# Nanobody replacements at the RecX interface

The target was regulatory protein RecX from an unclassified Zixibacteria organism.

Target sequence: MPASLVITKITPQKNNLHRKSVFINGKFAFGADEVLVQEFHLEEDKRLSPKELKQILWSADREKLKEKAYRYLAIRPRSEKELRQKLRLKGAGAKLIEDVVGDLKDKGLIDDQKFAASWAESRMANKPMGKFLLKRELLQKGIQKETIERVVRDKYAEADEVELARNLLRRKARMYKNPEDVKIKKRMADFLLRRGFSYEVVRQAIKGIEELAE

Starting nanobody, numbered sequentially along its chain: DVQLVESGGGLVQPGGSLRLSCAASGRTISNSAMGWFRQAPGKEREFVVAIYAIGLILDAVSLEGRFTISRDNAKNTVYLQINSLRPEDTAVYYCASGRGELFYTNQFARNFDYWGQGTLVTVSS

This is the structural model for those sequences.
């Protein structure tokens, strides 16, 4: 038979005046925000069914998880995948994460299309790269392939990828005394490949390397 | 020093039953959340059922009531009764202990801070 569940005490939490500690059958049961206490009419001597308690716990966990999600988003925009991972690390169950993430998507607080465009803009402004690296970064953030292709196409429609690579080589060539040296050219090629440029772009950028040293 | 020792695992036939035990020391189970988890080969650890200090029991809906938790506070021991065993129930079963605070996060093991070594249940196919 299910045990009788009676709220026996509700006390303020010392470190957060908006939260209460709720005691059931003489033992600490859960913490709840004042809003939730009012929503469910929690008070001393109130009897709860197990179903009612499960609904209250769901709402309490949901509220706490939403607060954490808002704090993550207040620091910077995040992809859906990144946010799901952070919430999972906080111990939230998959069903609760799905509910909270869905709500945030509906409110426009996470939007992978906007995130991908913003990520690409910021990365290219701060540390220009070739298409392959940008695609790989967006893939790691969990962005869908169609969105990745569109964002990369749009971003590189305004930029000459060969000229981007050459600008990076101009900075790198200043660090080397003899840019015509075969070993130095190989290092520059390897550098551009690591920065996400295709083999074709690397070949074109390295042509006339002595002119870049000027 | 909290220790949880599971026992009662073994080889069983489909449709059979088992009762697993978890003897606790260093922590009073009547003031704790006590739970059972399982891990099948190649899968993540999965929540089965928990009993909380207030007497509330939370179980995994997908297991359809075939798994029943009970406790004996005098022996500081929790039990898992598994009925109508199926080959897909083959797994290592873990006893876990957490603080008495309730959470609706039965999907993640991170709310439990002490774990037993596990006991293997094999259901022949």
């Amino acid at each position: 038979m299910p045990a009788s569940l009676v709220i026996t005490k509700i006390t303020p939490q010392k470190n957060n005046l908006h939260r209460k500690s709720v005691f059931i059958n003489g033992k600490f049961a859960f913490g709840a925000d004042e809003v939730l206490v009012q929503e469910f009419h929690l008070e001393e001597d109130k009897r709860l069914s197990p179903k009612e308690l499960k609904q209250i716990l769901w709402s309490a966990d949901r509220e706490k998880l939403k607060e954490k999600a808002y704090r993550y988003l207040a620091i910077r925009p995040r992809s859906e995948k990144e946010l799901r991972q952070k919430l999972r690390l906080k111990g939230a169950g998959a069903k609760l994460i799905e509910d909270v993430v869905g709500d945030l998507k509906d409110k426009g607080l996470i939007d992978d299309q906007k995130f991908a465009a913003s990520w690409a803009e910021s990365r290219m402004a701060n540390k220009p790269m070739g298409k392959f690296l940008l695609k790989r970064e967006l893939l790691q953030k969990g962005i869908q392939k169609e969105t990745i292709e569109r964002v990369v196409r749009d971003k590189y429609a305004e930029a000459d990828e060969v000229e981007l690579a050459r600008n990076l080589l101009r900075r790198k060539a200043r660090m080397y005394k003899n840019p015509e040296d075969v070993k130095i050219k190989k290092r520059m090629a390897d550098f551009l490949l690591r920065r996400g440029f295709s083999y074709e772009v690397v070949r074109q950028a390295i042509k006339g390397i002595e002119e870049l040293a000027e | 020093d909290v220790q949880l020792v599971e026992s009662g695992g073994g080889l069983v036939q489909p449709g059979g039953s088992l009762r697993l035990s978890c003897a606790a020391s260093g922590r009073t189970i009547s003031n704790s959340a006590m739970g059972w988890f399982r891990q099948a080969p190649g899968k993540e650890r999965e929540f089965v059922v928990a009993i909380y200090a207030i007497g509330l029991i939370l179980d995994a809906v997908s297991l359809e009531g075939r798994f029943t938790i009970s406790r004996d506070n005098a022996k500081n021991t929790v039990y898992l009764q598994i009925n109508s065993l199926r080959p897909e129930d083959t797994a290592v079963y873990y006893c876990a202990s957490g603080r008495g605070e309730l959470f609706y996060t039965n999907q993640f093991a991170r709310n439990f801070d002490y774990w037993g070594q596990g006991t293997l249940v094999t259901v022949s196919s």

All structures and binding effects described here were predicted by computation, not measured in a laboratory.

## CDR3 and the target's central helix

The first candidate combined L102M and T105Q in CDR3 and was predicted to be beneficial. M102 kept the leucine's backbone hydrogen bond with target A29 and its packing against target A29, L53 and L57. Whereas T105 had rested against target D61, Q105 hydrogen-bonded to it through its backbone, paired with the backbone of G93 and reached W58 and L96. Binder N106 also engaged D61, while binder R110 lost its bond to the target's L89 backbone. Glutamine's longer reach plausibly helped, though neither replacement was tested alone. This candidate became the parent sequence.

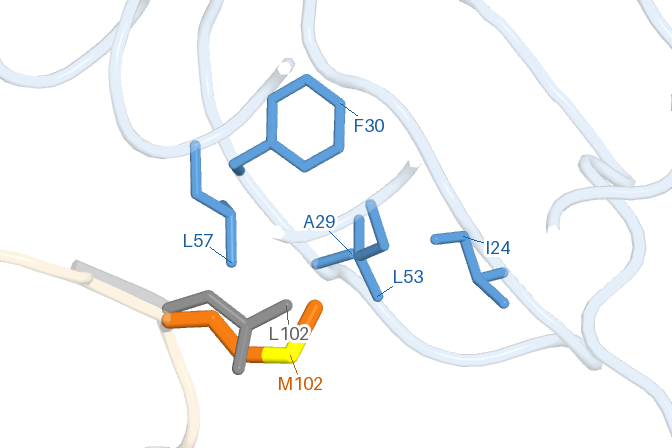
L102M near target A29, L53 and L57, with the old side chain in gray, the new one in orange and target residues in blue. The close-ups each come from a single predicted structure, whose polar contacts are dashed; the discussion ignores those that don't recur across predictions.

E101G with R110Y was strongly disfavored by the calculation. In the parent sequence, E101 lay against target F28 and R110 bonded to the target's K90 backbone. No reliable binding arrangement emerged, perhaps because glycine removed packing and loosened the loop while tyrosine lacked arginine's flexible hydrogen-bonding reach.

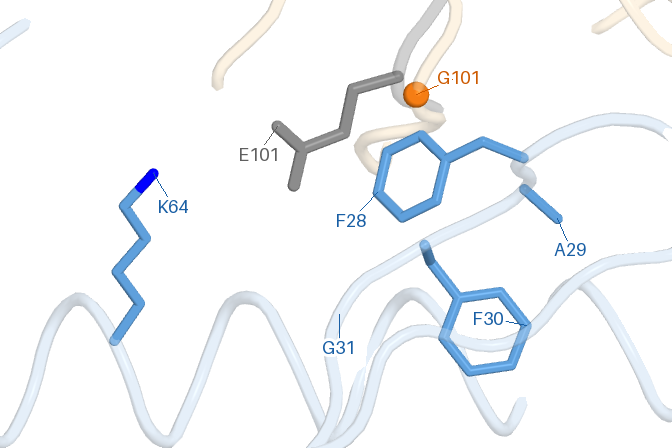
E101G beside target F28, A29 and F30.

The pair F103N and Y104E was predicted to be highly deleterious, and the nanobody could not be placed with confidence. F103 had only grazed target D61 and K64, but Y104 had covered target K54, L57 and W58, with its backbone bonded to D61. Two polar replacements probably suited this largely nonpolar patch poorly, and glutamate brought a negative charge near D61.

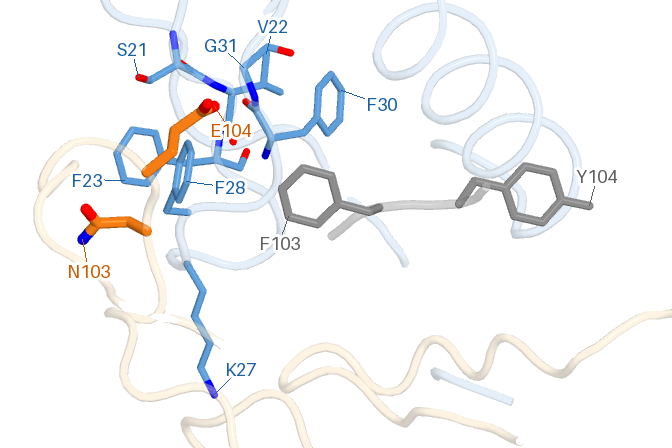
F103N and Y104E overlaid on the parent's pose, with target F23, F28 and F30.

## CDR2 and CDR3 across the helix face

The calculation heavily disfavored A53D in CDR2 together with R110F. A53 had sat against target K27, and R110 had bonded to the target's K90 backbone. Aspartate might have paired with the lysine, but no dependable complex formed, and a phenylalanine side chain could not supply arginine's hydrogen bond.

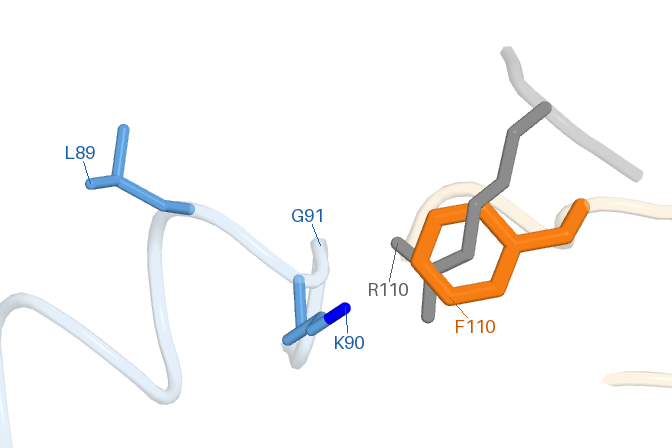
R110F overlaid on the parent's pose, near target L89, K90 and G91.

A candidate carrying Y52L, Y104M and F112Y was favored by the calculation. M104 preserved the tyrosine's contacts with target K54, L57, W58 and D61. L52 brushed target L57, where Y52 had made no steady contact, and position 112 stayed off the target. The pose shifted: binder I54 gained target A29, and binder L56 and I57 engaged target K54. Meanwhile, E101 left target F28, and M102 left target A29, coming to lie against D61, K64, L65, G91 and A92. The benefit may have come from this reseating, which could not be assigned to one replacement. All three entered the parent sequence.

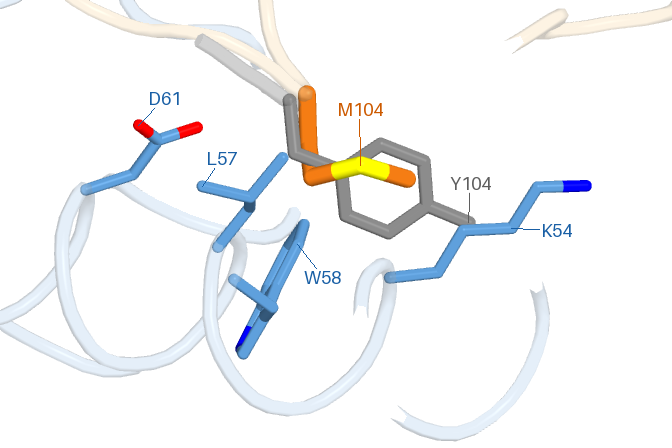
Y104M against target K54, L57, W58 and D61.

M104W plus R110K proved strongly deleterious in the prediction. The nanobody adopted a different pose, with W104 on target F28, F30, G31 and K64 instead of the K54, L57 and W58 patch, though still bonded to D61. R110 had been bonding to the target's R88 and A92 backbones, whereas K110 merely leaned on K90 and G91. Tryptophan's bulk and lysine's more limited hydrogen bonding could both have contributed.

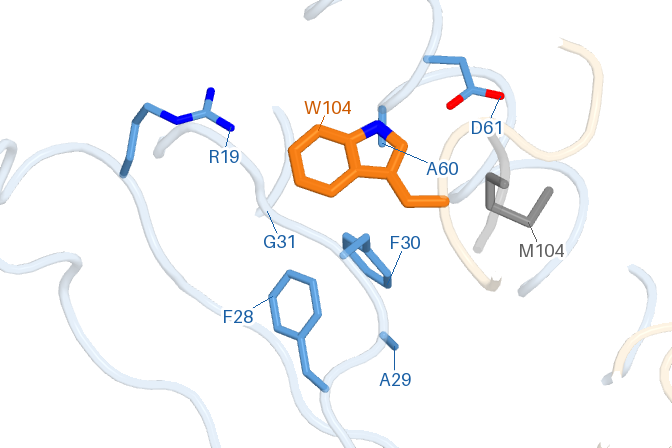
M104W near target F28, F30, G31 and D61, with the old binder overlaid on the new pose.

I57W and F108W together were sharply disfavored by the calculation, leaving no trustworthy pose. The backbone of binder I57 had bonded to target K54, and F108 had lain against target G93. Two large indole rings may have crowded these close approaches.

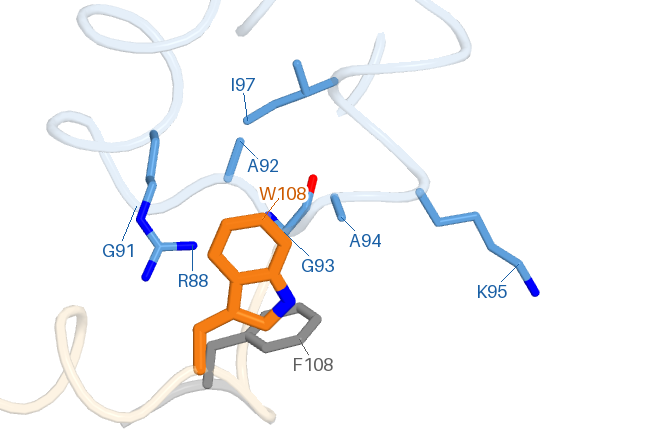
F108W overlaid on the parent's pose, beside target A92, G93 and A94.

The next candidate, L56D with M104Q, was predicted to be very deleterious. L56 had packed against target P50, L53 and K54, and M104 against the adjoining K54, L57 and W58. The model found no convincing complex, consistent with a cost for putting charged or polar groups on this hydrophobic stretch.

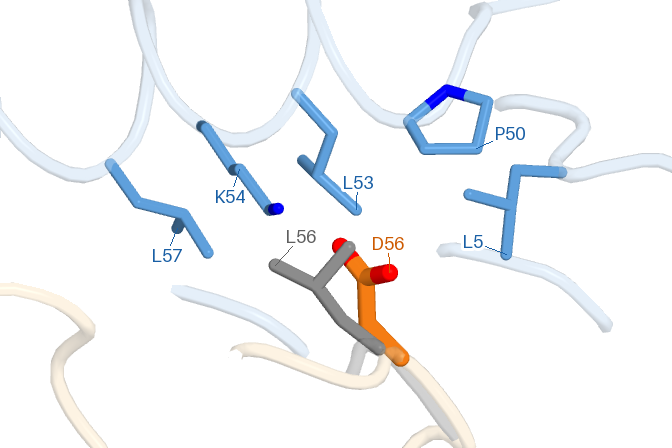
L56D overlaid on the parent's pose, near target P50, L53 and K54.

M102L, M104Y and Q105T restored three starting residues and were strongly disfavored by the calculation. The parent's methionines had spread along the target helix, and Q105 had linked target D61 to G93. The binding mode now became uncertain. Since the same residues had been accommodated at the start, their fit apparently depended on the retained Y52L and F112Y background.

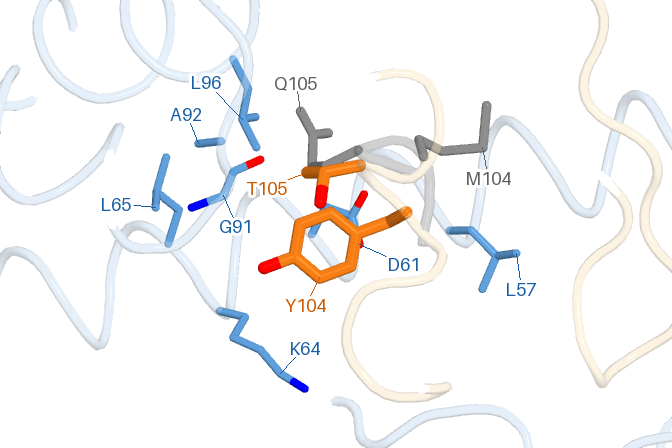
M104Y and Q105T overlaid on the parent's pose, with target L57, D61, A92 and L96.

## The charged flanks of CDR3

For E101K with R110Y, the predicted effect was severely deleterious. E101 had formed a salt bridge with target K68, but K101 offered only a backbone bond to K64. Y110 touched target G91 and bonded to the G93 backbone, giving up arginine's bonds to R88 and A92. Binder M102 and Q105 also lost contacts. A positive charge probably suited the lysine-rich helix poorly.

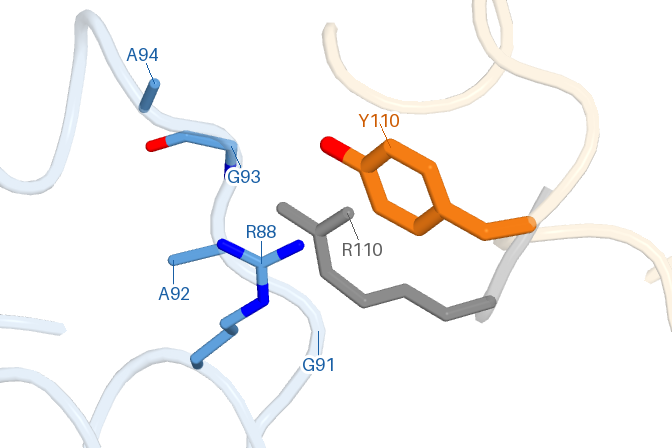
R110Y beside target R88, G91, A92 and G93.

The calculation also strongly disfavored E101R with R110Q. R101 had no steady partner in place of the salt bridge to target K68, and Q110 only skimmed target K90 and G91. As the pose shifted, M102 left target G91 and A92, and M104 left K54. Removing the like-charge pairing of binder R110 and target R88 evidently did not compensate.

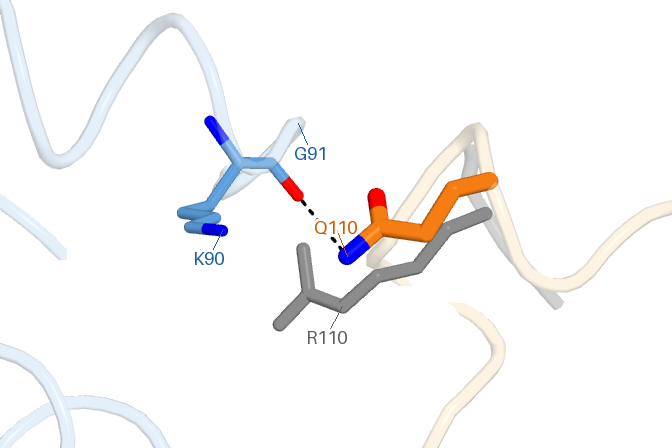
R110Q near target K90 and G91, with the old binder overlaid on the new pose.

Pairing E101R with R110N was likewise predicted to be highly deleterious. R101 again found no partner, and the short asparagine made only glancing contact with target R88, L89 and G91. The pose moved, M102 lost target L65 and G91, and Q105 lost its side-chain bond to D61. The original charged residues seemed to help hold the intervening loop in place.

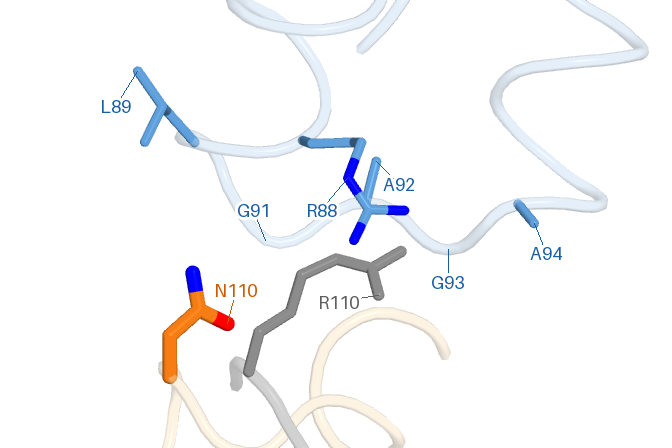
R110N near target R88, L89 and G91.

## The CDR3 core and neighboring loops

D59N, F103W and M104V were together heavily disfavored by the calculation. N59 lost a faint contact with target K54. F103 had packed on target F30 and L57 and bonded through its backbone to D61, but W103 hardly reached D61. V104 kept target L57 and D61 while losing K54 and W58, suggesting it was too short. Binder M102 and Q105 lost contacts too, and gains by binder I54 at target I24 and N25 did not offset the losses.

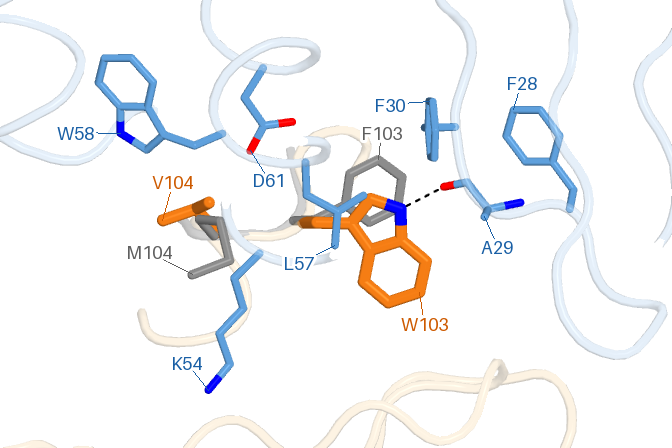
F103W and M104V near target F30, L57, W58 and D61.

A strongly deleterious prediction followed for Q105S with R110K. Serine had only a backbone bond to target D61, without glutamine's reach to A92, G93 and L96. K110 lay loosely near target R88 and L89, lacking arginine's hydrogen bonds. Binder E101 switched its salt bridge from target K68 to K64. Both replacements appeared to loosen the hold on the target loop around G93.

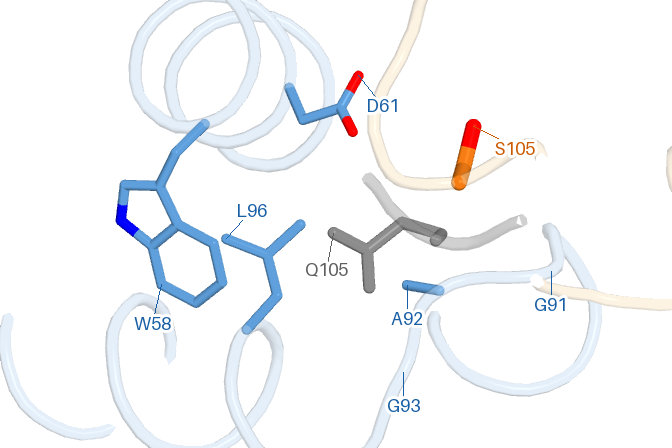
Q105S between target D61, G93 and L96.

E101P combined with M104F was greatly disfavored by the calculation. F104 retained methionine's contacts with target K54, L57, W58 and D61, whereas P101 lost the K68 salt bridge and only brushed K64 and K90. That loss, or proline's rigidity, was the more visible explanation, although a cost from phenylalanine could not be excluded.

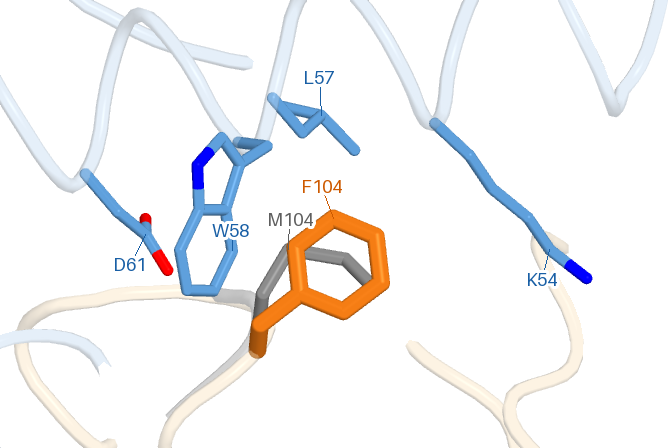
M104F against target K54, L57, W58 and D61.

The CDR2 replacements I54L and I57V were predicted to be severely deleterious, yielding no reliable pose. Binder I54 had touched target A29, and the I57 backbone had bonded to target K54. These contacts did not explain so large an effect from such conservative changes.

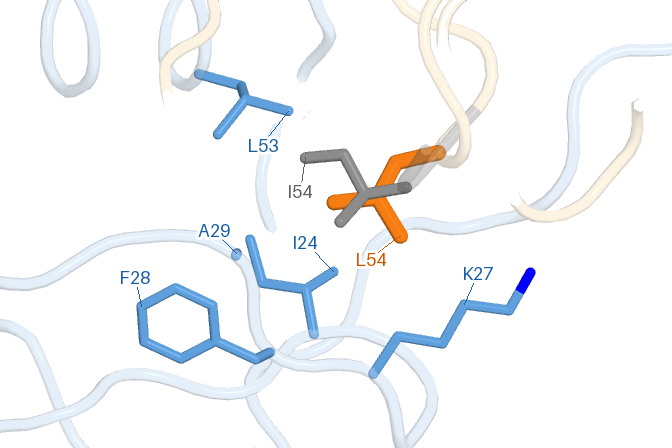
I54L near target I24, K27 and A29.

The calculation strongly disfavored the combination of M102Q, F103Y and Q105N. Q102 traded methionine's broad packing for slight contact with target D61 and K90. Y103 rested on target A29, L57 and D61 but lacked the backbone bond to D61. N105 engaged target G91 through G93 while losing D61 and L96, and binder E101 lost its salt bridge. Weaker anchoring to the helix was a likely cause.

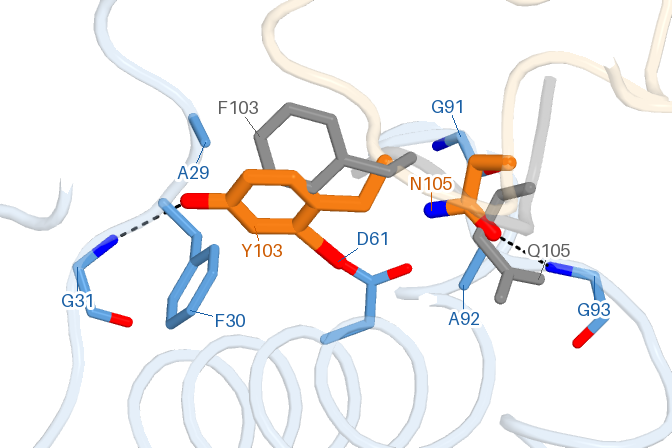
Q105N and F103Y near target A29, D61, G91 and G93.

A33V in CDR1 with F103L was predicted to be beneficial. Position 33 made no steady target contact before or after. L103 kept target L57 and the backbone bond to D61, while exchanging F30 for A29. Binder N31 gained a bond to target K27 and binder I54 engaged target I24 and N25, although M102 lost G91. The smaller leucine may have let these loops settle against the target's strands, but an indirect role for valine remained possible. Both replacements were kept.

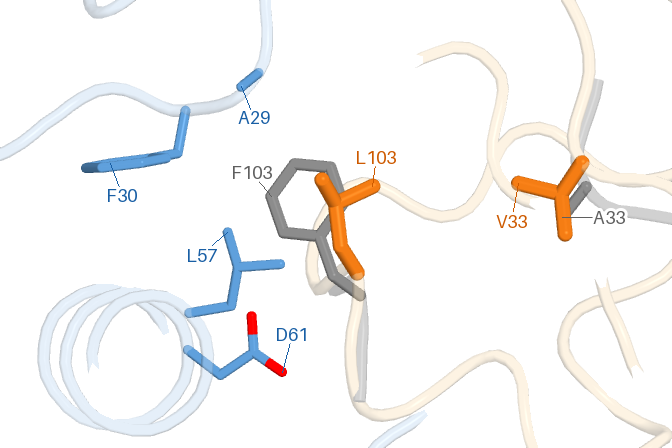
F103L and A33V, with target A29, F30, L57 and D61.

## The assembled interface

That candidate was the best overall and was strongly favored by the calculation over the starting nanobody. It carried A33V, Y52L, L102M, F103L, Y104M, T105Q and F112Y.

Final sequence: DVQLVESGGGLVQPGGSLRLSCAASGRTISNSVMGWFRQAPGKEREFVVAILAIGLILDAVSLEGRFTISRDNAKNTVYLQINSLRPEDTAVYYCASGRGEMLMQNQFARNYDYWGQGTLVTVSS

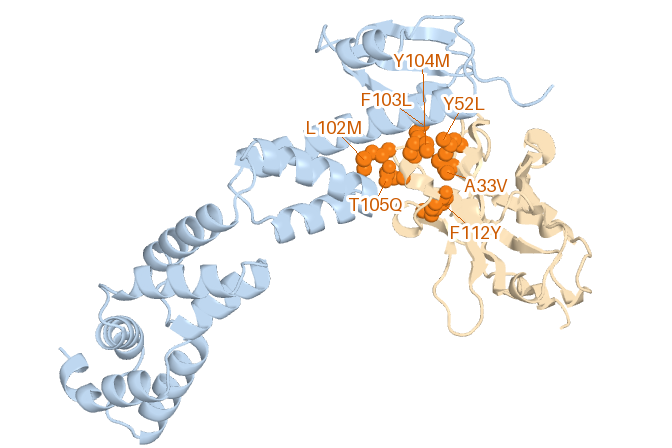
The final complex, with the target in pale blue, the binder in pale orange and side chains that differ from the start as orange spheres.

The predictions favored flexible, nonpolar side chains along the target helix: binder M102 against D61, K64 and L65, L103 against A29 and L57, and M104 against K54, L57 and W58. Hydrophobic binder I54 and L56 extended this coverage to target I24, P50 and L53, while binder S30 and N31 bonded to target K27. Target D61 served as a hub for backbone hydrogen bonds from binder positions 103 through 105.

Around that core, the calculations preferred an acidic residue at binder 101 facing target K68, a long polar glutamine at 105 spanning target D61 and G93, and arginine at 110 bonding to the target's R88 and A92 backbones. They disfavored candidates that replaced E101 or R110, put polar residues at 56 or 102 through 104, shortened Q105, or introduced tryptophan at the interface. Because every candidate carried several replacements, these preferences were inferences from combinations.